Client: My target is a carph-isopro domain-containing protein from Sphingomonas profundi, possibly just one domain of it, and my binder is a nanobody.

The target sequence: MASGLPLFTRFGGIRPMAKTLGEASSNVQDWKRRRRIPTSKQPKVLEIGNRIGLNLTAEDVMFPFPEDRPADHARKPHPDFGDMEPAR

The starting nanobody: QVQLQESGGGLVQAGGSLRLSCAVSGSIFGIIAHGWYRQAPGKQREFVASILSGGNTTYRDSVKGRFTISRDNAKNTVYLQMNSLKPEDTAVYYCNAVRLLSSSSPDVDEYWGQGTQVTVSS

A model of the two together, with the target as the first chain:
């Protein structure tokens, strides 16, 4: 199903994604290997993907492999709240 | 500049078929995708289908299995085959093209045709 597919597959694979984004194929291959889009590239991926009808969310771009998404209930507060580390 | 001209619209009974064509002329350098959108009276324009320059296709859920987007590179024409048409498919159909302006930014140009009317009677 399209919504459960990796982002790279939704763009049609490494080389088509690179062409669509104006990126070197080696960069996109590195993103796939690392299972993440660099933060500096995420706005371009989101904007262009949506201009071509992929209907991406920020979460789709943040977690290109859907199985890597954290469960919302397991997420802890930011460490600066003091609940996490007594040695502040 | 890219120029887009739709054709193939018309009146058809429910259950029927139409094929829309979008003739693409002008400079196609940097085009990364073509798409079909539609707009019914009083509604916002909505996505129907897209085809990337690499061939990957995407469809609105309500048309998946009934509509097929394709591209004939020799004729520089994008098609939308519409089967099993329903009254709710009635709209003006627009084709578009998306050109990537820069590898370093998300900026694109969008080009649009003038639209072709599709009317599906019950």
């Amino acid at each position: 199903m399209a919504s459960g597919l990796p982002l790279f597959t939704r763009f049609g694979g490494i080389r088509p994604m690179a062409k669509t984004l104006g990126e070197a194929s080696s960069n996109v291959q590195d993103w796939k290997r690392r299972r993440r889009i660099p933060t500096s590239k995420q706005p371009k991926v989101l904007e262009i993907g949506n201009r071509i009808g992929l209907n991406l969310t920020a979460e789709d771009v943040m977690f290109p492999f859907p199985e890597d998404r954290p469960a919302d209930h397991a997420r802890k507060p930011h460490p600066d709240f003091g609940d996490m580390e007594p040695a502040r | 500049q890219v120029q887009l001209q739709e054709s193939g619209g018309g009146l058809v009974q429910a259950g029927g078929s139409l094929r829309l064509s979008c003739a693409v002329s002008g400079s196609i350098f940097g085009i990364i995708a073509h798409g079909w959108y539609r707009q019914a009276p009083g509604k916002q324009r909505e996505f129907v289908a897209s085809i990337l320059s690499g061939g990957n296709t995407t469809y609105r859920d309500s048309v998946k299995g009934r509509f097929t987007i394709s591209r004939d590179n020799a004729k520089n024409t994008v098609y939308l085959q519409m089967n099993s048409l329903k009254p709710e498919d009635t709209a003006v159909y627009y084709c578009n093209a998306v050109r990537l302006l820069s590898s370093s930014s998300p900026d694109v140009d969008e080009y649009w045709g003038q639209g072709t009317q599709v009317t599906v009677s019950s």

What is the site like?

Consultant: It is mostly helical, with some loop residues. The target offers hydrophobic side chains such as Ile48, Ile52 and Leu54 among charged ones such as Lys19, Lys44, Glu47 and Arg51. Numbering runs sequentially along each chain and follows no antibody scheme. Every structure and outcome here is a computed prediction, untested by experiment.

Client: Each step builds on the parent sequence, the best design so far. The first is Pro106Gln + Val108Asp in CDR3, where the proline rests on target Lys44 and Glu47 and the valine on target Arg51. What happens?

Consultant: Predicted affinity falls sharply, and the nanobody has no reliable placement on the target. Losing the proline's rigidity or the valine's nonpolar contact could be responsible, but the pair cannot separate them.

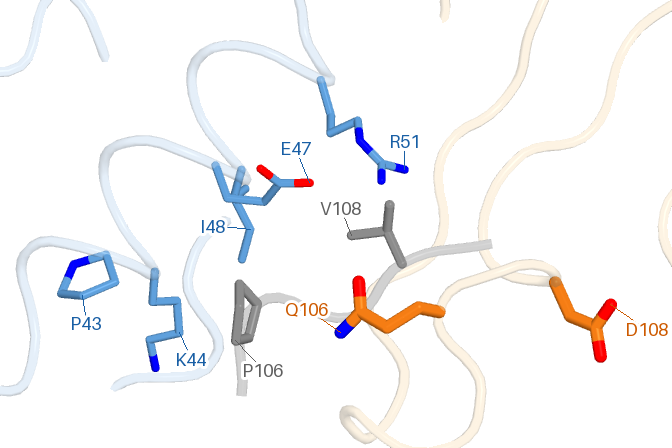
Pro106Gln + Val108Asp overlaid on the parent's pose, with old side chains gray, new ones orange, and target residues, including Lys44, Glu47 and Arg51, blue. Here and below, any dashes link polar atoms that lie close in one sampled model; only those that persist from model to model count as bonds in the text.

Client: What about Leu100Met + Ser103Leu, also in CDR3? Leu100 grazes target Lys19 through Gly22 and Ile48, while Ser103 touches target Gly22 and makes a backbone hydrogen bond with target Lys44.

Consultant: It scores far below the parent sequence, with a pose too uncertain to read. A backbone bond needs no particular side chain, but bulkier residues may disturb the loop shape that supports it.

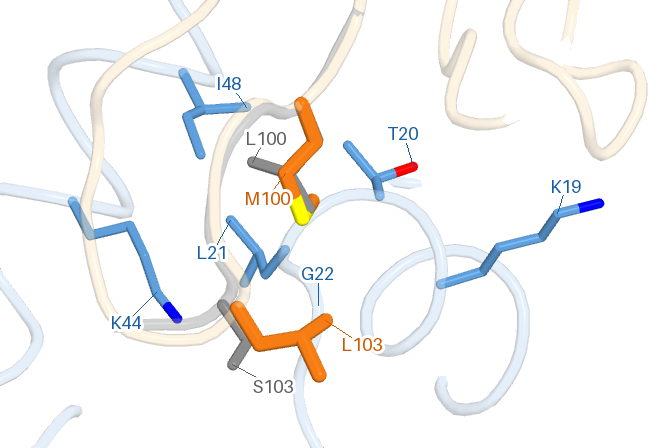
Leu100Met + Ser103Leu overlaid on the parent's pose, near target Gly22, Lys44 and Ile48.

Client: And Ile32Phe + Ser103Leu? Ile32 in CDR1 lies against target Thr20 and Ile52, and the serine meets target Gly22 and Lys44.

Consultant: This pair comes out behind in the prediction, and no dependable contacts explain why. Ser103Leu is shared with the previous step, which makes it a suspect, though it isn't isolated.

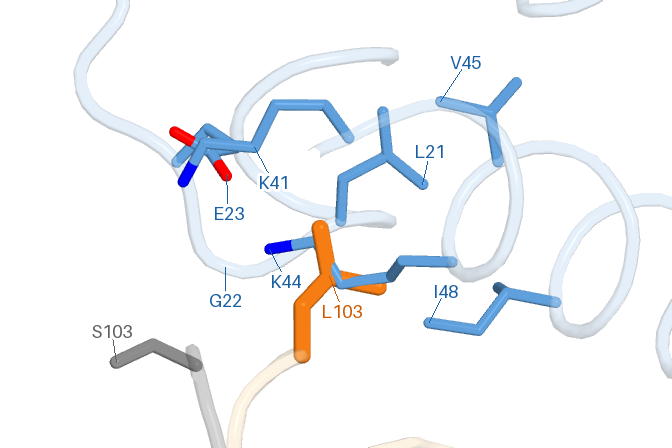
Ser103Leu overlaid on the parent's pose, near target Gly22, Glu23 and Lys44.

Client: How does Thr58Asp + Ser103Gly do? Thr58 in CDR2 contacts target Leu54, and Ser103 still sits by target Gly22 and Lys44.

Consultant: Predicted affinity decreases, and the binding geometry is unsettled. A carboxylate beside a leucine is plausibly unfavorable, and glycine may loosen CDR3. Either could account for the loss.

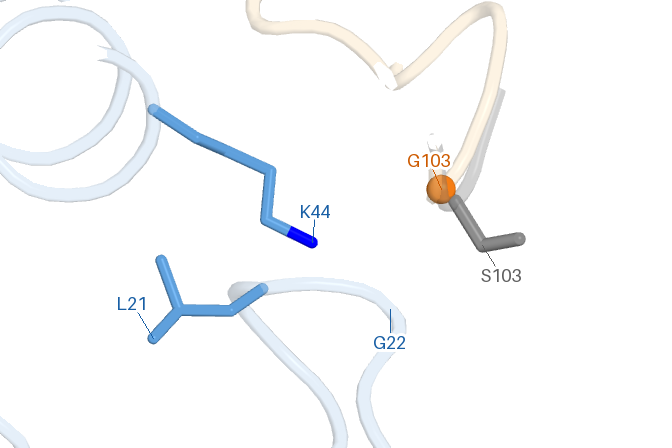
Ser103Gly with target Leu21, Gly22 and Lys44.

Client: Next is Ser50Phe + Pro106Asp. Ser50 in CDR2 hydrogen-bonds to the backbone of target Ile52, and the proline leans on target Lys44 and Glu47.

Consultant: It scores far below the parent sequence and finds no convincing pose. Phenylalanine removes the bonding hydroxyl and adds bulk, while aspartate frees the backbone and brings negative charge near target Glu47. Both may hurt.

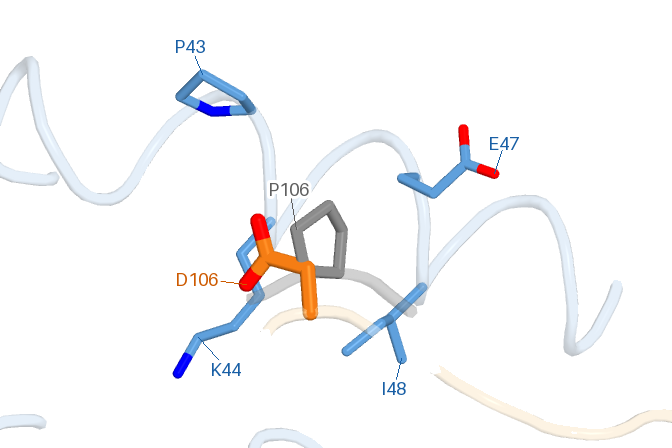
Pro106Asp overlaid on the parent's pose, near target Pro43, Lys44 and Glu47.

Client: What does Leu100Glu do alone? That CDR3 leucine only brushes target Lys19 through Gly22 and Ile48.

Consultant: Predicted affinity falls steeply, leaving no trustworthy contacts. Even a lightly touching leucine may shelter nonpolar surface around target Leu21 and Ile48, where a charged group would pay to shed its water.

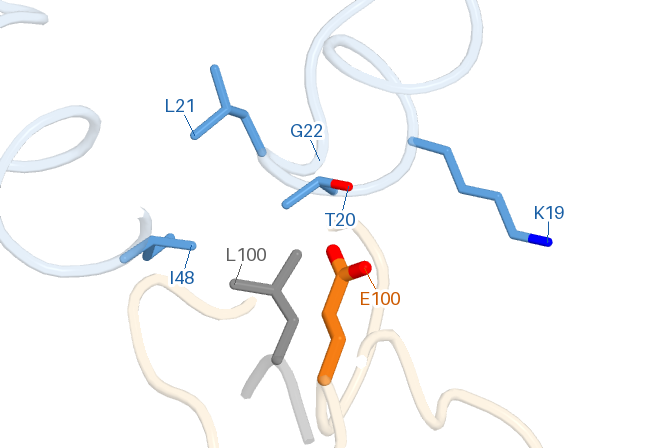
Leu100Glu overlaid on the parent's pose, near target Lys19, Leu21 and Ile48.

Client: What about Ser53Gln + Thr58Ile in CDR2? The serine touches target Lys19 and the threonine target Leu54.

Consultant: Predicted affinity rises greatly, and this becomes the parent sequence. Ile58 reaches both Ile52 and Leu54 of the target, while Gln53 has no consistent partner. Elsewhere, binder Glu110 gains packing against target Arg51, and binder Asn56 loses its hydrogen bond to the backbone of target Arg10. Trading a hydroxyl for hydrocarbon beside two hydrophobic residues is a likely reason, although neither swap is tested alone.

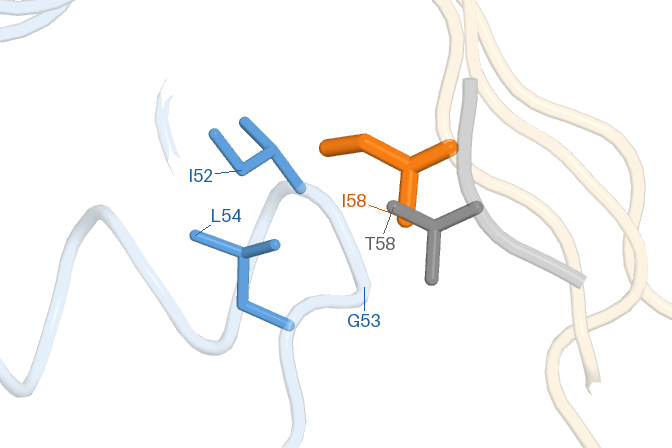
Thr58Ile with target Ile52, Gly53 and Leu54.

Client: Then comes Ile58Phe + Ser105Arg. Ile58 covers target Ile52 and Leu54, and Ser105 in CDR3 just skims target Lys44.

Consultant: The variant comes out far behind in the prediction. Phe58 keeps target Leu54 but exchanges target Ile52 for Arg10, and Arg105 hardly engages target Lys44. The ring may fit this patch poorly, or the arginine may be repelled by the lysine.

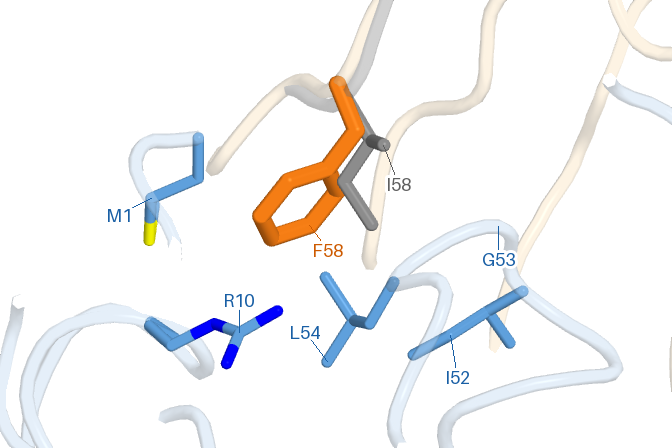
Ile58Phe near target Arg10, Ile52 and Leu54, with the old binder overlaid on the new pose.

Client: And Ile32Phe by itself? In the current parent sequence, this CDR1 isoleucine contacts target Thr20.

Consultant: It scores above the parent sequence and is carried forward. Phe32 itself makes no lasting target contact. However, binder Gln53 now touches and hydrogen-bonds to target Thr20, and binder Ser50 packs against target Ile52. Binder Ala33 and Pro106 lose their packing with target Ile52 and Glu47, respectively. The benefit seems indirect, perhaps through repositioned loops. It also casts more suspicion on Ser103Leu in the earlier pairing, though the background differs.

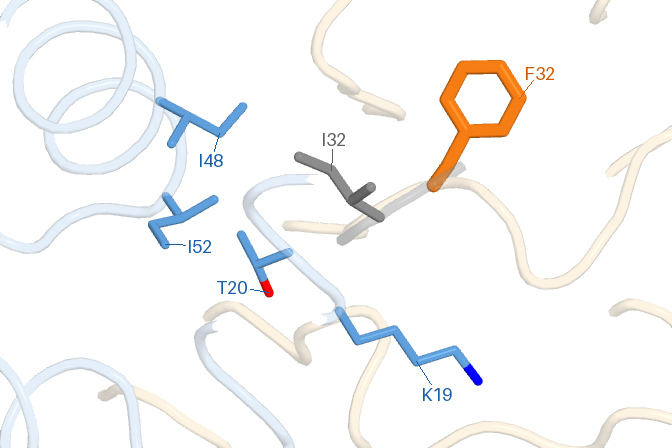
Ile32Phe with target Thr20, Ile48 and Ile52.

Client: How about Pro106Met? The CDR3 proline now rests against target Pro43 and Lys44.

Consultant: Predicted affinity decreases sharply, with no clear docking position. Methionine is nonpolar too, so I infer that proline's compact ring or its restraint on the backbone is what matters.

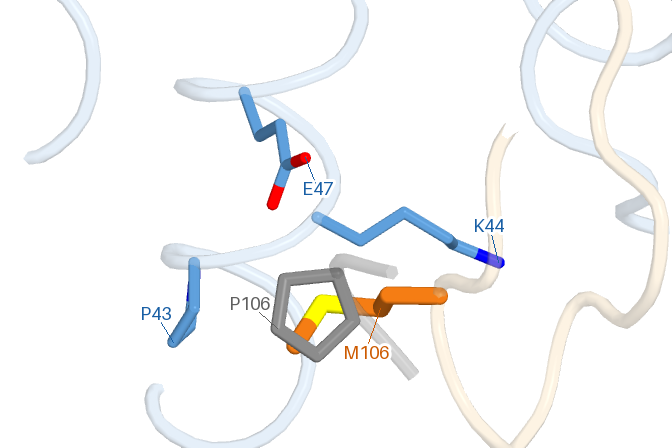
Pro106Met with target Pro43, Lys44 and Glu47.

Client: What of Glu110Asp? That CDR3 glutamate forms a salt bridge with target Arg51.

Consultant: It comes out far behind in the prediction, and its placement is uncertain. The charge is unchanged but the side chain is one carbon shorter, so pairing with the arginine may demand a less favorable geometry.

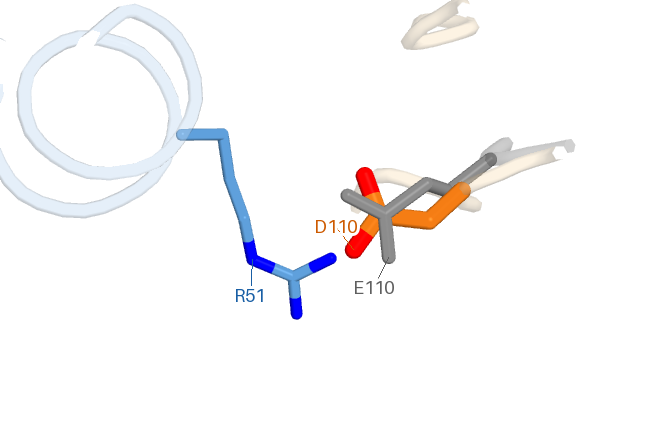
Glu110Asp overlaid on the parent's pose, beside target Arg51.

Client: In CDR2 there is Gln53Leu + Asn56Met. Gln53 touches target Lys19 and Thr20, hydrogen-bonding to the latter. Asn56 lies on target Gly12 and bonds to the backbone of target Phe11.

Consultant: Predicted affinity falls. Leu53 retains only target Lys19, and Met56 lies against target Phe11 and Gly12. Both hydrogen bonds are gone, and nonpolar contact apparently fails to make up for them.

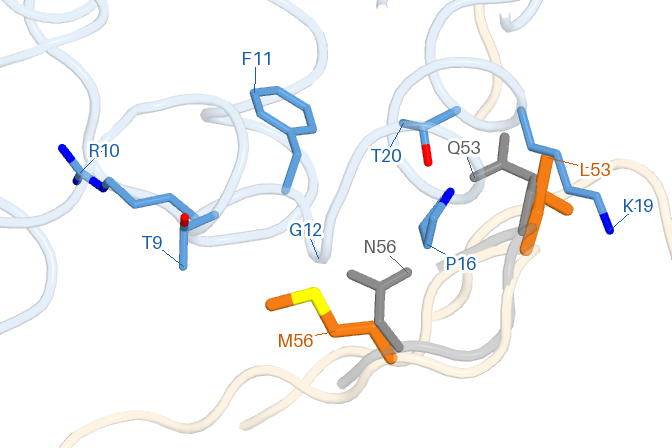
Gln53Leu + Asn56Met with target Phe11, Gly12, Lys19 and Thr20.

Client: And Pro106Lys, replacing the CDR3 proline that meets target Pro43 and Lys44?

Consultant: That scores far below the parent sequence. Lys106 keeps both contacts and adds target Glu47, while binder Asn56 loses its bond to the backbone of target Phe11. The local contacts don't explain so large a drop. As with methionine, lost loop rigidity is a plausible cause.

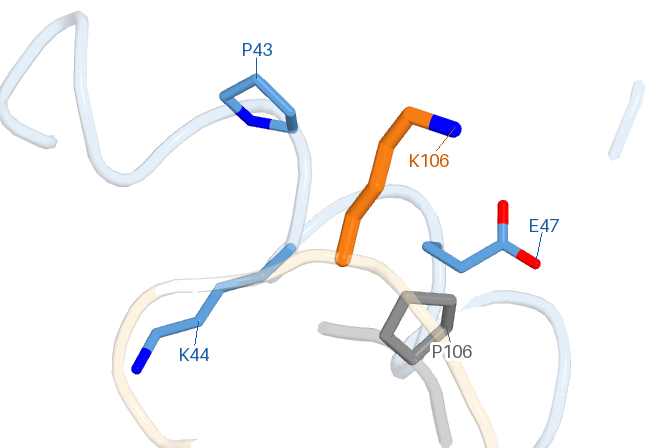
Pro106Lys with target Pro43, Lys44 and Glu47.

Client: What happens with Gly54Ala + Asn56Thr in CDR2? The glycine scarcely reaches target Pro16 and Lys19, and the asparagine has its contact with target Gly12 and its bond to the backbone of target Phe11.

Consultant: Predicted affinity increases, and both swaps join the parent sequence. Ala54 settles against target Pro16, and Thr56 stays on target Gly12 without the hydrogen bond, so that bond appears dispensable here. The alanine's methyl may fill a small gap, but the credit can't be divided.

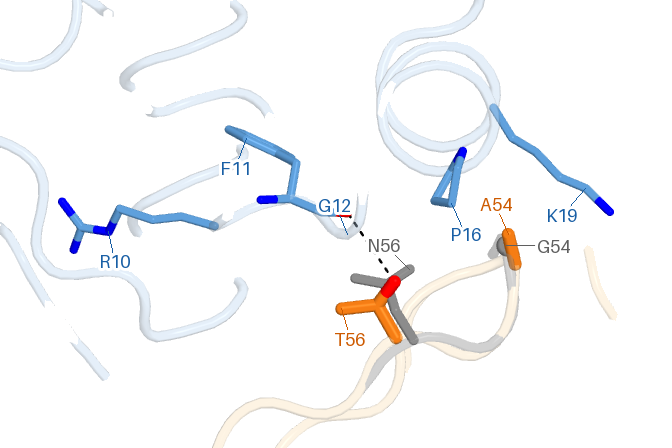
Gly54Ala + Asn56Thr with target Phe11, Gly12 and Pro16.

Client: Next is Thr56Ala + Glu110Asp. The CDR2 threonine touches target Gly12, and the CDR3 glutamate pairs with target Arg51.

Consultant: Predicted affinity falls a long way. Ala56 only grazes target Gly12 and Pro16, yet Asp110 keeps the salt bridge. Binder Phe32 gains target Thr20, Ile48 and Ile52, while binder Gln53 loses target Thr20 and binder Val98 loses target Ile48. The interface may shift to accommodate the shorter acid, which would fit its poor result alone, though the smaller alanine could contribute.

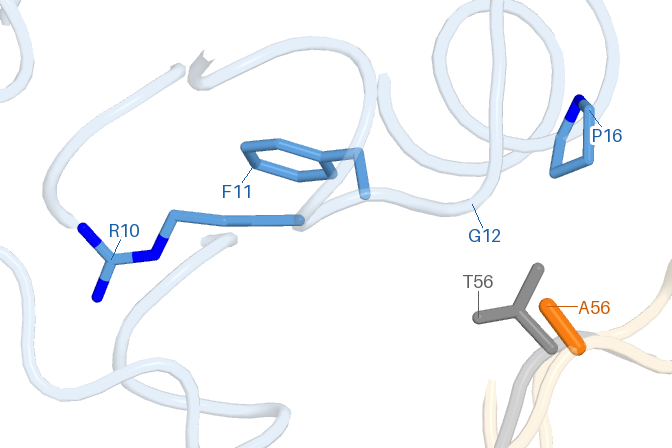
Thr56Ala with target Phe11, Gly12 and Pro16.

Client: How does Leu52Gln + Pro106Tyr fare? Binder Leu52 in CDR2 sits against target Ile52, and the proline against target Pro43 and Lys44.

Consultant: It comes out far behind in the prediction, without a credible pose. Glutamine puts a polar amide at a hydrophobic contact, and tyrosine removes the proline's constraint, so either may be enough.

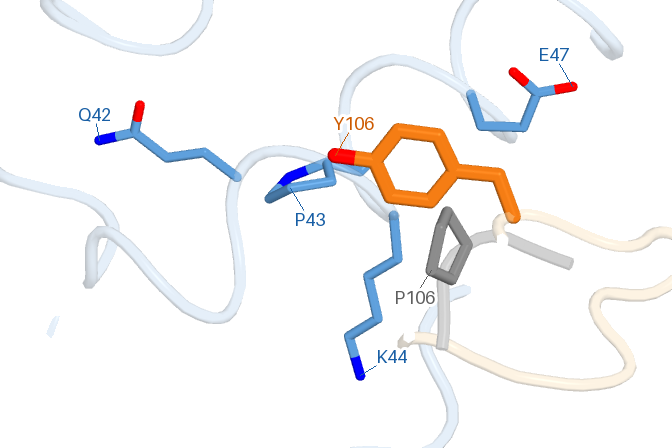
Pro106Tyr overlaid on the parent's pose, near target Pro43, Lys44 and Glu47.

Client: And Ala33Ser + Val98Tyr? Ala33 in CDR1 lightly touches target Ile52, and Val98 in CDR3 contacts target Ile48 and Arg51.

Consultant: The pair scores far below the parent sequence, and its contacts can't be assigned. Tyrosine may be too large for the valine's space, and serine adds polarity beside a nonpolar residue.

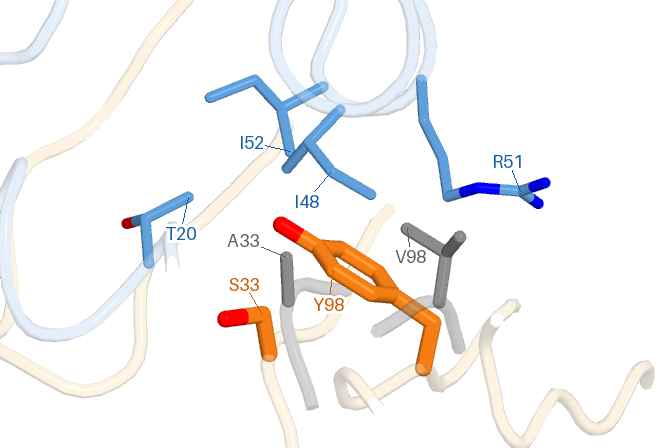
Ala33Ser + Val98Tyr with target Ile48, Arg51 and Ile52.

Client: What about Arg99Pro? This CDR3 arginine makes only glancing contact with target Ile48.

Consultant: Predicted affinity decreases greatly, and no stable arrangement emerges. So faint a contact doesn't explain that. Proline removes a backbone hydrogen-bond donor and restricts the chain, which could misplace binder Val98 and Leu100 on either side.

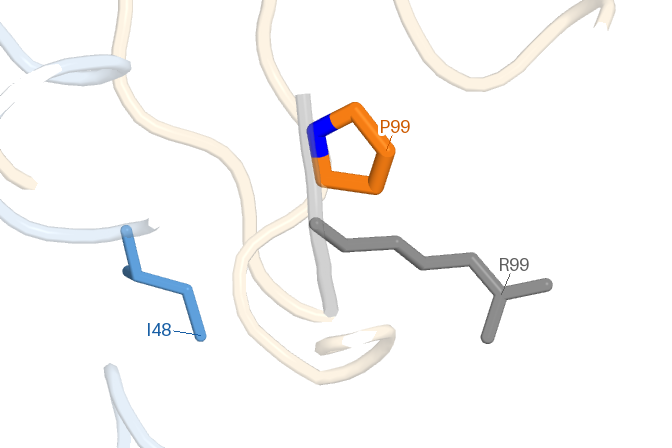
Arg99Pro with target Ile48.

Client: And Leu52Ser alone, at the CDR2 leucine that lies against target Ile52?

Consultant: Predicted affinity falls sharply, again with no reliable pose. A small polar side chain probably leaves the target's isoleucine uncovered, which agrees with the glutamine result in suggesting a need for hydrophobic bulk.

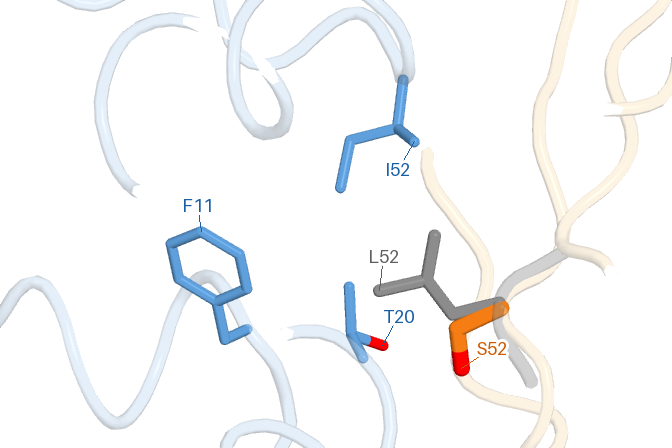
Leu52Ser overlaid on the parent's pose, near target Phe11, Thr20 and Ile52.

Client: Which design is best overall?

Consultant: The one carrying Ile32Phe + Ser53Gln + Gly54Ala + Asn56Thr + Thr58Ile. It scores far above the start, and its interface is predicted with confidence.

Its sequence: QVQLQESGGGLVQAGGSLRLSCAVSGSIFGIFAHGWYRQAPGKQREFVASILQAGTTIYRDSVKGRFTISRDNAKNTVYLQMNSLKPEDTAVYYCNAVRLLSSSSPDVDEYWGQGTQVTVSS

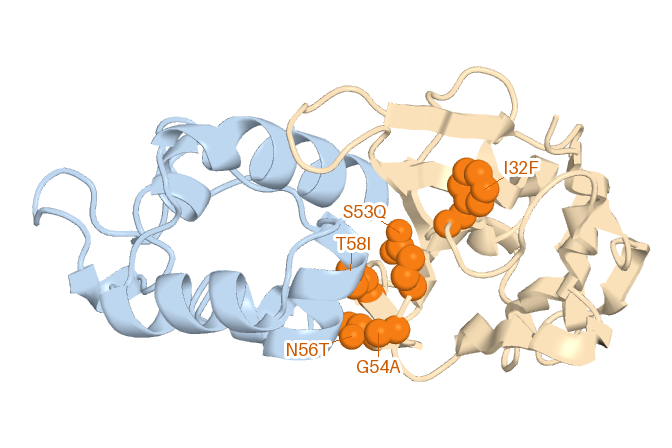
The whole final complex, with the target pale blue, the binder pale orange and side chains that differ from the start as orange spheres.

Client: So what does this target want from a binder?

Consultant: The predictions favor a hydrophobic center around target Ile52, covered by binder Phe47, Leu52 and Ile58, with binder Val98 and Leu100 on target Ile48. Hydroxyl groups on binder Ser50 and Tyr37 bond to the target backbone at Ile52 and Arg51, respectively, although no step tests the framework residues Tyr37 and Phe47.

Around that center, they favor glutamate at binder position 110 for target Arg51, proline at 106 against target Pro43 and Lys44, and probably serine at 103. In CDR2, the preferred combination has glutamine at 53 bonding to target Thr20, with compact alanine and threonine at 54 and 56 against target Pro16 and Gly12. Binder Phe32 appears to help indirectly.

The predictions argue against polar or charged replacements for binder Leu52 and Leu100, shortening Glu110, replacing Pro106 or putting proline at 99. Aromatic rings at binder positions 50, 58 and 98 also look unfavorable, though that evidence comes only from paired swaps.